# Side-chain swaps in a minibinder against a Terrisporobacter DUF1667 protein

The starting design is a 67-residue minibinder that lays its first strand along a strand of its target, a DUF1667 domain-containing protein from Terrisporobacter.

Target sequence: MKKIFTCIICPNGCEIEVELDKDKIVNIEGATCKKGKEYINQELTNPKRNISSSVKVINGDLEIVSVRLNGSIPKDKIFEVMDEIKNITVDAPVKIGDIIKHNILNLNVDLIATKNIDVLI

Starting design: GYQYFFIADEDRVEEDKNGNPVHYYRPAQVRIFKDDELVYEENLPPGIMTHDEVERMGHELIRRLQQ

This is the structural model for those sequences.
């Protein structure tokens, strides 16, 4: 089975054709550098994603605050992380940059607030 | 209350003119929960959005669900 990837590691934007046999890479064409081959291998074996989300706020001028992870997580951890975020509630005020949850699920990433939320009067 | 989640590939981070980071995302899916119950799910078309644009979409979808 053949797949075509566009490498995003450098400005060249190389198209890389990968031939697979039972999930094993048997040929790579178009990749001219070590980083391009590493990128393809990671995407095939250990894909990573990010979450942009919201967290519930008590006594804020909005009921939720926007948050993001400060790094990527393994794709197979997405739903566990979403469940953890759903269980978080914070009190206003919230400031941009506040660490809402440190080292979420021991994945070496933090959940960070991206907006200010003032206390509801 | 309503809560949005976006699952995305991070495309890149750039700095604005003040040196603040701007995150660009390739959103793949949005999910909206009401009191821990999934009430909306959509697979998103290919595209690149800033974090602010993703946030705005989340709030707009919530507003539409509340009508």
């Amino acid at each position: 089975m053949k797949k075509i990837f566009t490498c995003i590691i450098c400005p060249n934007g190389c198209e890389i054709e990968v031939e697979l046999d039972k999930d094993k890479i048997v040929n790579i064409e178009g990749a001219t550098c070590k980083k391009g081959k590493e990128y393809i291998n990671q995407e095939l074996t250990n894909p990573k994603r990010n979450i942009s989300s919201s967290v519930k706020v008590i006594n804020g001028d909005l009921e939720i605050v926007s948050v993001r992870l400060n790094g990527s997580i393994p794709k197979d951890k997405i739903f566990e992380v979403m469940d953890e975020i759903k269980n978080i509630t914070v009190d206003a005020p919230v400031k941009i940059g506040d660490i809402i949850k440190h080292n979420i699920l021991n994945l070496n990433v933090d959940l960070i607030a991206t907006k200010n939320i003032d206390v509801l009067i | 209350g309503y809560q949005y989640f976006f699952i995305a590939d991070e495309d890149r981070v750039e700095e604005d003119k003040n040196g603040n980071p701007v995150h660009y995302y390739r959103p793949a899916q949005v999910r909206i929960f009401k009191d821990d119950e999934l009430v909306y799910e959509e697979n998103l078309p290919p595209g690149i959005m800033t974090h602010d644009e993703v946030e705005r979409m989340g709030h707009e979808l919530i507003r539409r669900l509340q009508q």

All structures and outcomes here are computed predictions, and none comes from an experiment.

Binder Y4, F6 and A8 form backbone hydrogen bonds with target S54, S52 and N50, respectively. On one side of this strand pair, binder F5, I7, R31 and F33 cover a helical target surface made of I78, F79, M82, I85 and K86. On the other, the binder's helix meets target I64, S66 and T114, and its D52 and E55 form salt bridges with target K115.

Each variant is made from, and compared with, the best design so far, called the parent sequence.

## A8D

Swapping A8 for aspartate in the binder's first strand leaves predicted binding about the same. D8 keeps the backbone pairing with target N50 and adds contact with R49 and N50. However, the binder shifts and its H23 loses a hydrogen bond to target R68, so gains and losses may cancel. A8 stays.

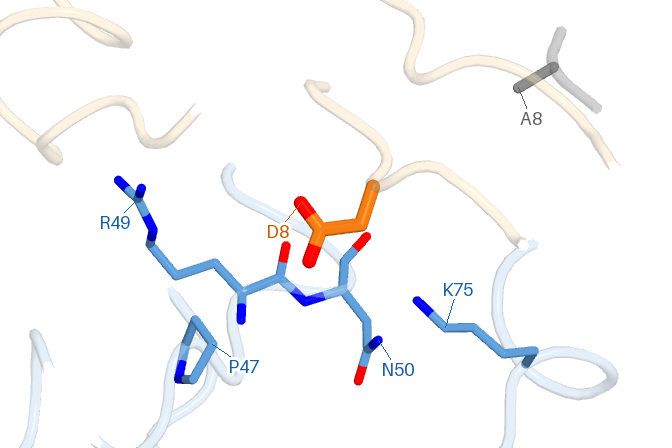
A8D near target R49 and N50, with the old binder laid onto the new pose, the old side chain in gray, the new one in orange and target residues in blue. Dashes in these pictures mark polar contacts in a single prediction; a bond that most other predictions lack is treated as absent in the text.

## F5A/E55D

With F5A in the first strand and E55D in the helix, the variant is expected to be a far weaker binder. In the parent sequence, F5 nestles among target S53, M82, I85 and K86, while E55 pairs with target K115. The variant cannot be placed reliably on the target, so its contacts are unknown. Losing the aromatic ring and shortening the acid could each do harm, and their effects cannot be separated. Neither swap is kept.

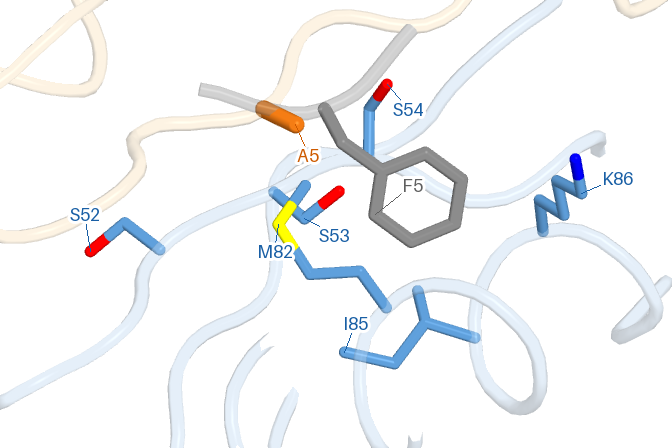
F5A with target S53, M82, I85 and K86.

## D36E

D36E, in a binder loop, is expected to have little effect on affinity. Either acid forms a salt bridge with target K56, so the extra length seems to offer little. The parent sequence retains D36.

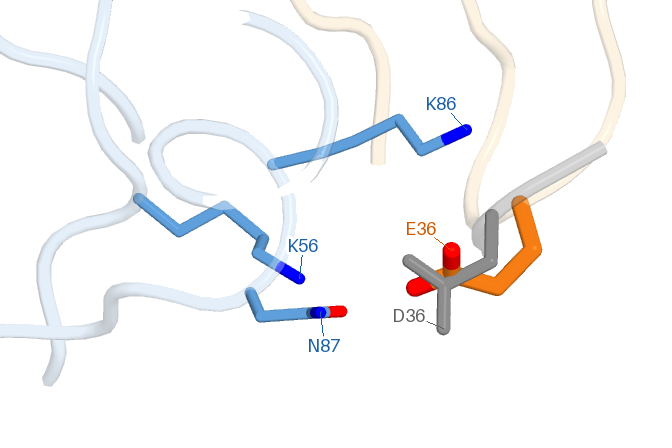
D36E beside target K56, K86 and N87.

## A28E

A28E, in the binder's second strand, is predicted to strengthen binding. Alanine has no lasting contact with the target, whereas glutamate reaches target R49 and forms a salt bridge. Elsewhere, binder D9 gains a hydrogen bond to target Y39, and binder D36 loses its bridge to K56. The new charge pair beside the paired strands is the likeliest source of the gain. E28 enters the parent sequence.

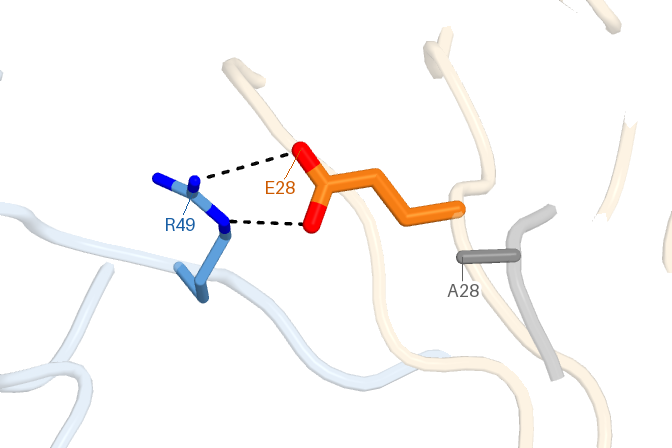
A28E and target R49.

## D11N

Predicted binding is essentially unchanged by D11N in the first strand. The aspartate only grazes target N50 and R68, and the neutral amide makes a hydrogen bond to N50. Such a peripheral bond may be worth little more than the bonds to water it replaces. The swap is set aside.

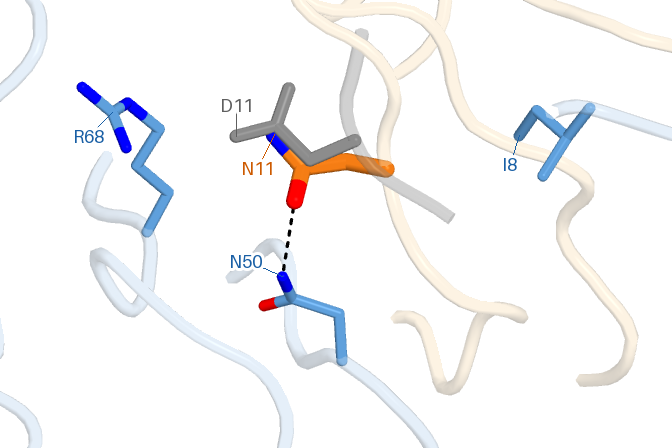
D11N near target I8, N50 and R68.

## Y4W/F33M

The variant with Y4W in the first strand and F33M in the second is expected to bind about as well as the parent sequence. W4 preserves the backbone bonds to target S53 and S54, trading contact with I64 for S52 and S66. M33 only brushes target K86, where F33 rests on both M82 and K86. The swaps could be neutral or offsetting, and neither is carried forward.

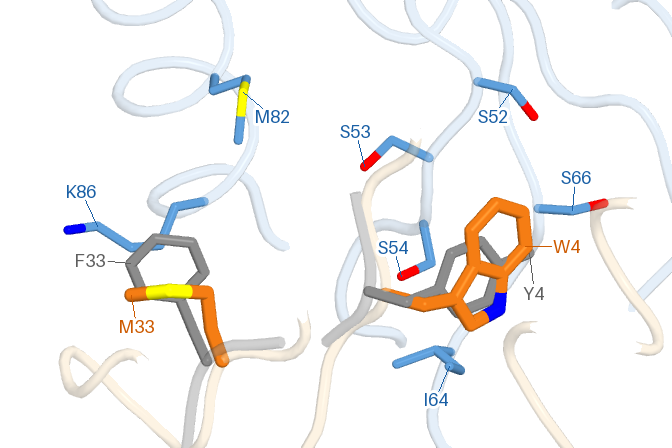
Y4W/F33M with target S52, S54, I64, S66, M82 and K86.

## D9N

D9N, in the first strand, makes no clear difference to predicted binding. D9 has a salt bridge to target R49 and a hydrogen bond to Y39, but also lies near the negative E43. Asparagine gives up both bonds and simply leans on R49, so relief from repulsion may balance the lost attraction. D9 remains.

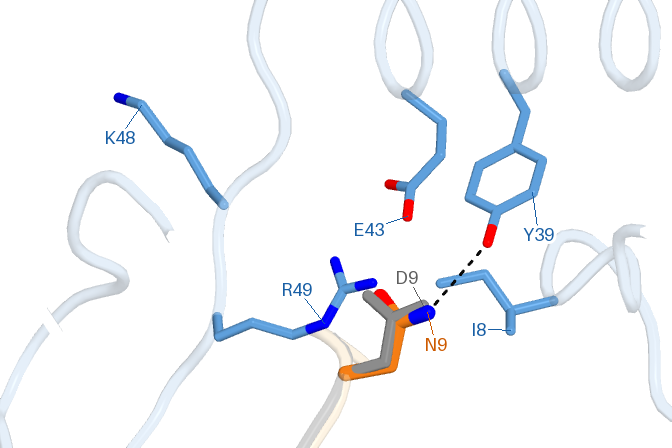
D9N among target Y39, E43 and R49.

## R31V

Expected affinity holds steady with R31V in the second strand. Arginine lies across target F79 and M82, while the shorter valine reaches only M82. Neither the charge nor the reach to F79 appears essential, and the parent sequence is unchanged.

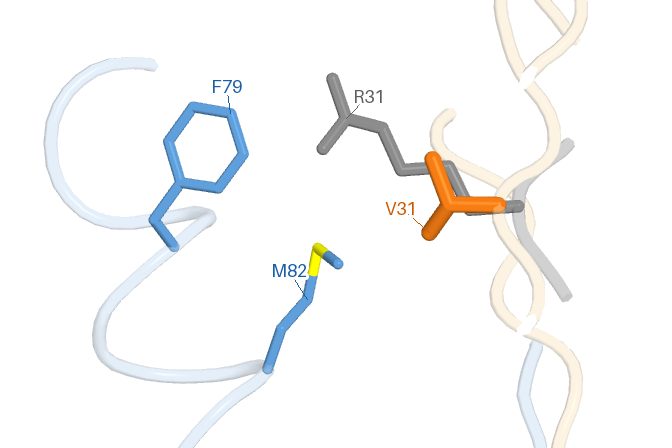
R31V next to target F79 and M82.

## R31M

R31M, at the same binder position, is predicted neither to strengthen nor to weaken binding. Methionine covers target F79 and M82 as arginine does, which suggests that arginine serves here mainly as nonpolar surface. R31 is retained.

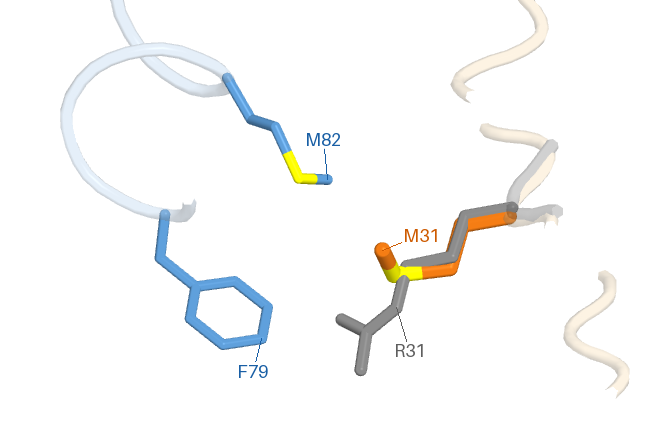
R31M next to target F79 and M82.

## E10A

With E10A in the first strand, predicted binding stays level. Glutamate rests against target I8, whereas alanine only skims I8 and N50. Binder R12 picks up target C10, and binder R26 gains hydrogen bonds to target T6 and Y39, perhaps in compensation. The swap is not adopted.

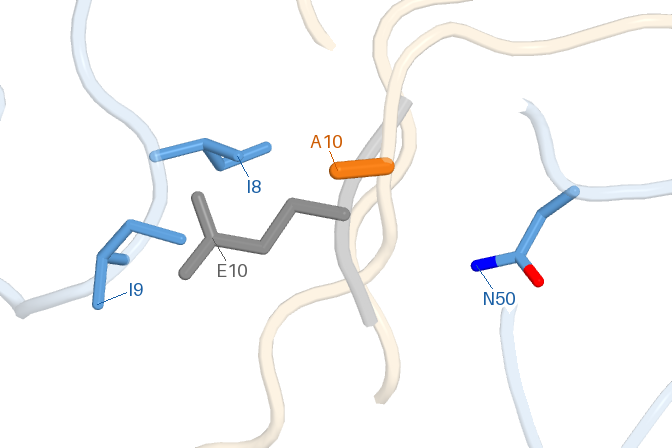
E10A near target I8, I9 and N50.

## A8S

The first-strand swap A8S is expected to leave affinity much as it is. Serine keeps alanine's backbone bond to target N50, but its hydroxyl finds no target partner. Binder Y25 loses contact with target N50 and S52, and binder H51 loses its bond to S52, at no evident cost. A8 stays.

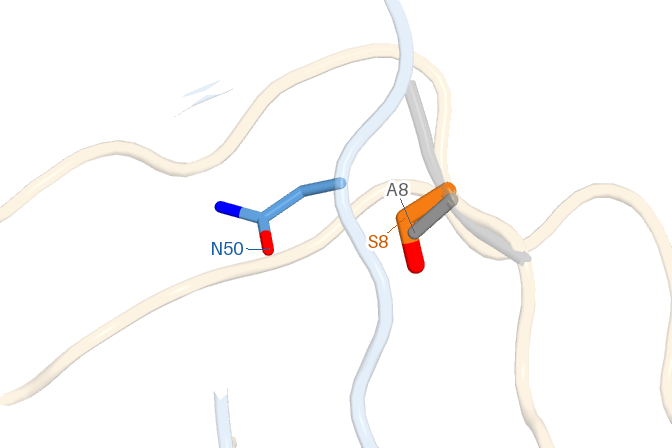
A8S and target N50.

## Y25H

Y25H, in the second strand, gives a binder of similar predicted strength. Tyrosine lies over target N50 and S52, while the smaller histidine hardly reaches S52. Hydrogen bonds also rearrange, with binder H51 replacing H23 at target R68 and binder E10 finding target S72, which may make up the difference. The parent sequence keeps Y25.

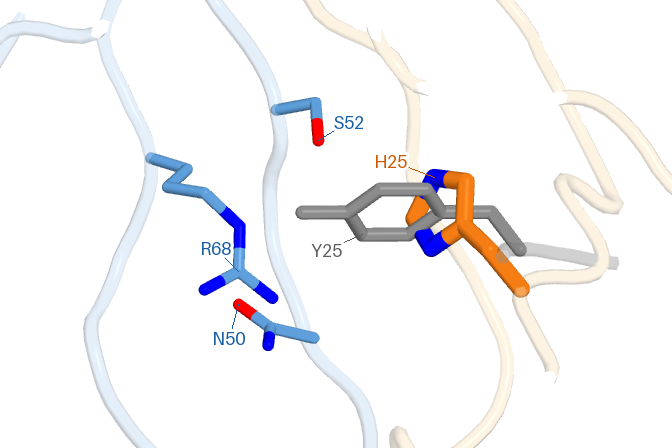
Y25H with target N50, S52 and R68.

## Q3W/Y25W

Q3W in the first strand and Y25W in the second are together expected to enhance affinity. Q3 hydrogen-bonds to the backbone of target S54, whereas W3 lies against I85 and K86 on the target helix. W25 keeps tyrosine's contacts with target N50 and S52 and extends to I51 and R68. Binder F5 also gains target I51 and I78 while leaving K86.

The large rings plausibly bury more nonpolar surface, though neither swap can be credited alone. Both join the parent sequence.

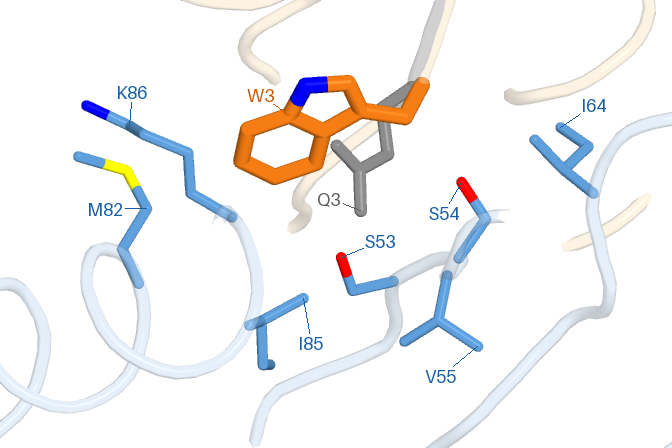
Q3W with target S54, M82, I85 and K86.

## A8L

Predicted binding is stronger with A8L in the first strand. The backbone bond to target N50 persists, and leucine adds side-chain contact with N50 and I51, although binder W25 loses touch with target I51, S52 and R68. Aspartate and serine make no difference here in earlier parent sequences, so nonpolar bulk against I51 may be what counts. L8 is carried forward.

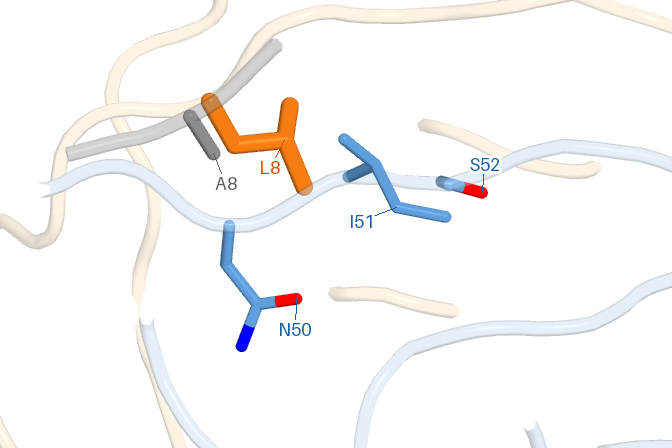
A8L alongside target N50, I51 and S52.

## R31Y/F33M

Combining R31Y and F33M in the second strand produces no appreciable change in expected affinity. R31 now touches only target F79, and tyrosine spans F79 and M82. M33 meets target M82 as F33 does, while binder I7 loses F79. Coverage of this patch seems mostly redistributed, and neither swap is kept.

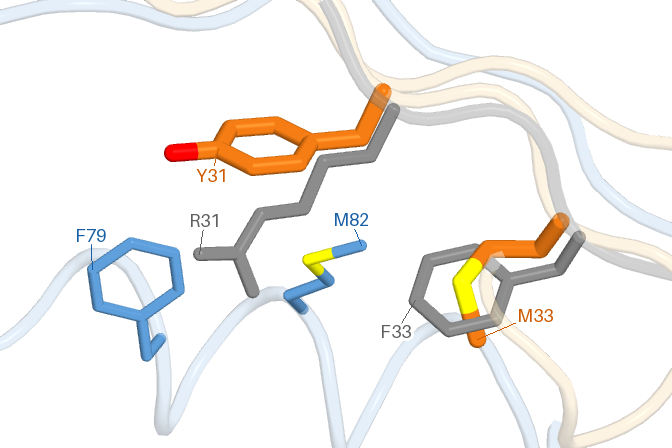
R31Y/F33M with target F79 and M82.

## F6N/I7V

The neighboring first-strand swaps F6N/I7V are predicted to weaken binding. N6 retains both the backbone bond and the contact with target S52. V7 still meets target R49 and I78 but, unlike isoleucine, misses F79, and binder W3 loses target M82.

Despite new contacts elsewhere, thinner coverage of the nonpolar helix may be costly. Asparagine is also generally less suited to a strand than phenylalanine, so either swap could be responsible. F6 and I7 remain.

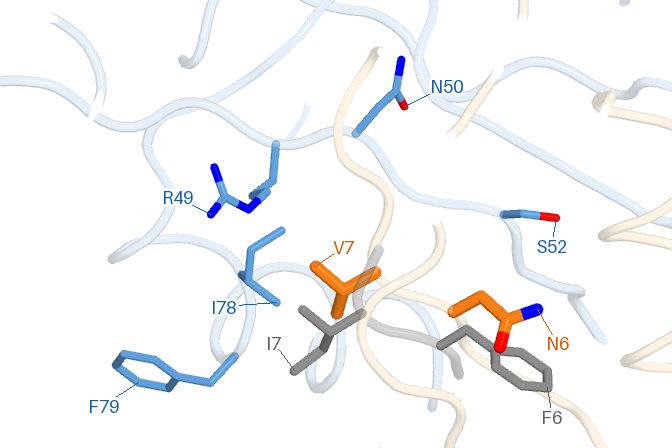
F6N/I7V with target R49, S52, I78 and F79.

## R26N

R26N, in the second strand, is expected to reduce affinity. Arginine makes only glancing contact with target T6, I8 and Y39, and asparagine has no persistent partner. The salt bridges from binder D52 and E55 to target K115 also disappear. That loss could matter, but the local contacts do not explain it. The swap is dropped.

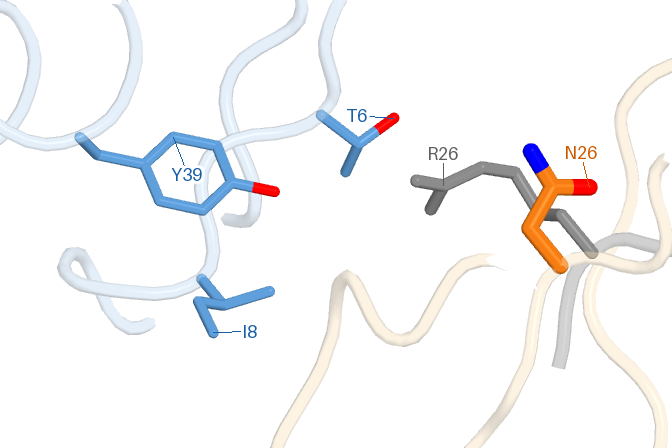
R26N near target T6, I8 and Y39.

## H51Q

The variant carrying H51Q in the helix is expected to be a stronger binder. In the current parent sequence, H51 rests against target R68 and no longer has its original hydrogen bond to S52. Glutamine bonds to S52, and binder L8 gains contact with the same serine. The flexible amide may suit this polar spot better than a rigid ring. Q51 is kept.

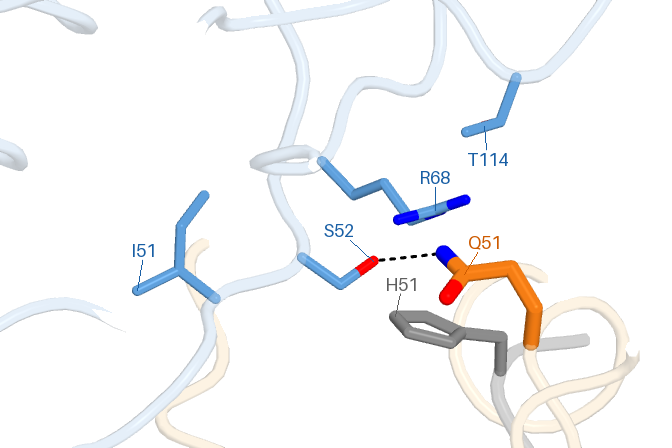
H51Q among target I51, S52, R68 and T114.

## Q3W/A8L/Y25W/A28E/H51Q

The best design overall combines these swaps, and its predicted binding is far stronger than that of the starting design, with a confidently modelled interface.

Final design: GYWYFFILDEDRVEEDKNGNPVHYWRPEQVRIFKDDELVYEENLPPGIMTQDEVERMGHELIRRLQQ

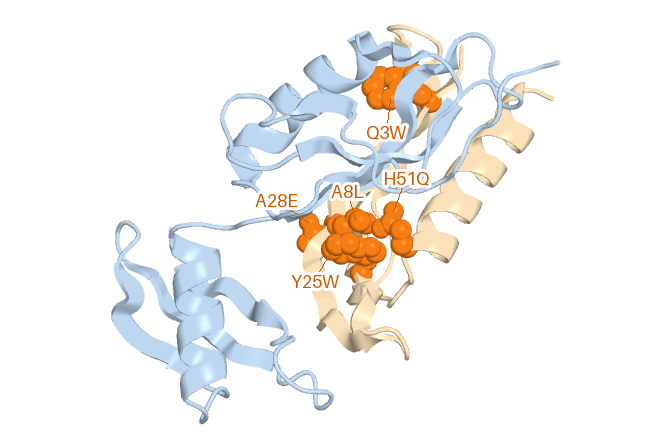
The whole final complex, with the target in pale blue, the binder in pale orange and side chains that differ from the start as orange spheres.

The predictions favor a binder strand whose positions 4, 6 and 8 pair with the backbone of target S54, S52 and N50. Large nonpolar side chains at the alternating positions, here W3, F5 and I7, cover target I78, F79, M82 and I85. Leucine is favored at binder position 8, and tryptophan at 3 and 25 is supported only as a pair.

Around this core, the predictions favor an acid at binder position 28 for target R49 and glutamine at 51 for target S52, with acids retained at 52 and 55 beside target K115. Binder positions 9, 10, 11, 31, 33 and 36 tolerate the swaps tried without benefiting from them. The changes to avoid are shrinking F5 together with E55, combining asparagine at 6 with a shorter side chain at 7, and replacing R26 with asparagine, even though that arginine has little direct contact with the target.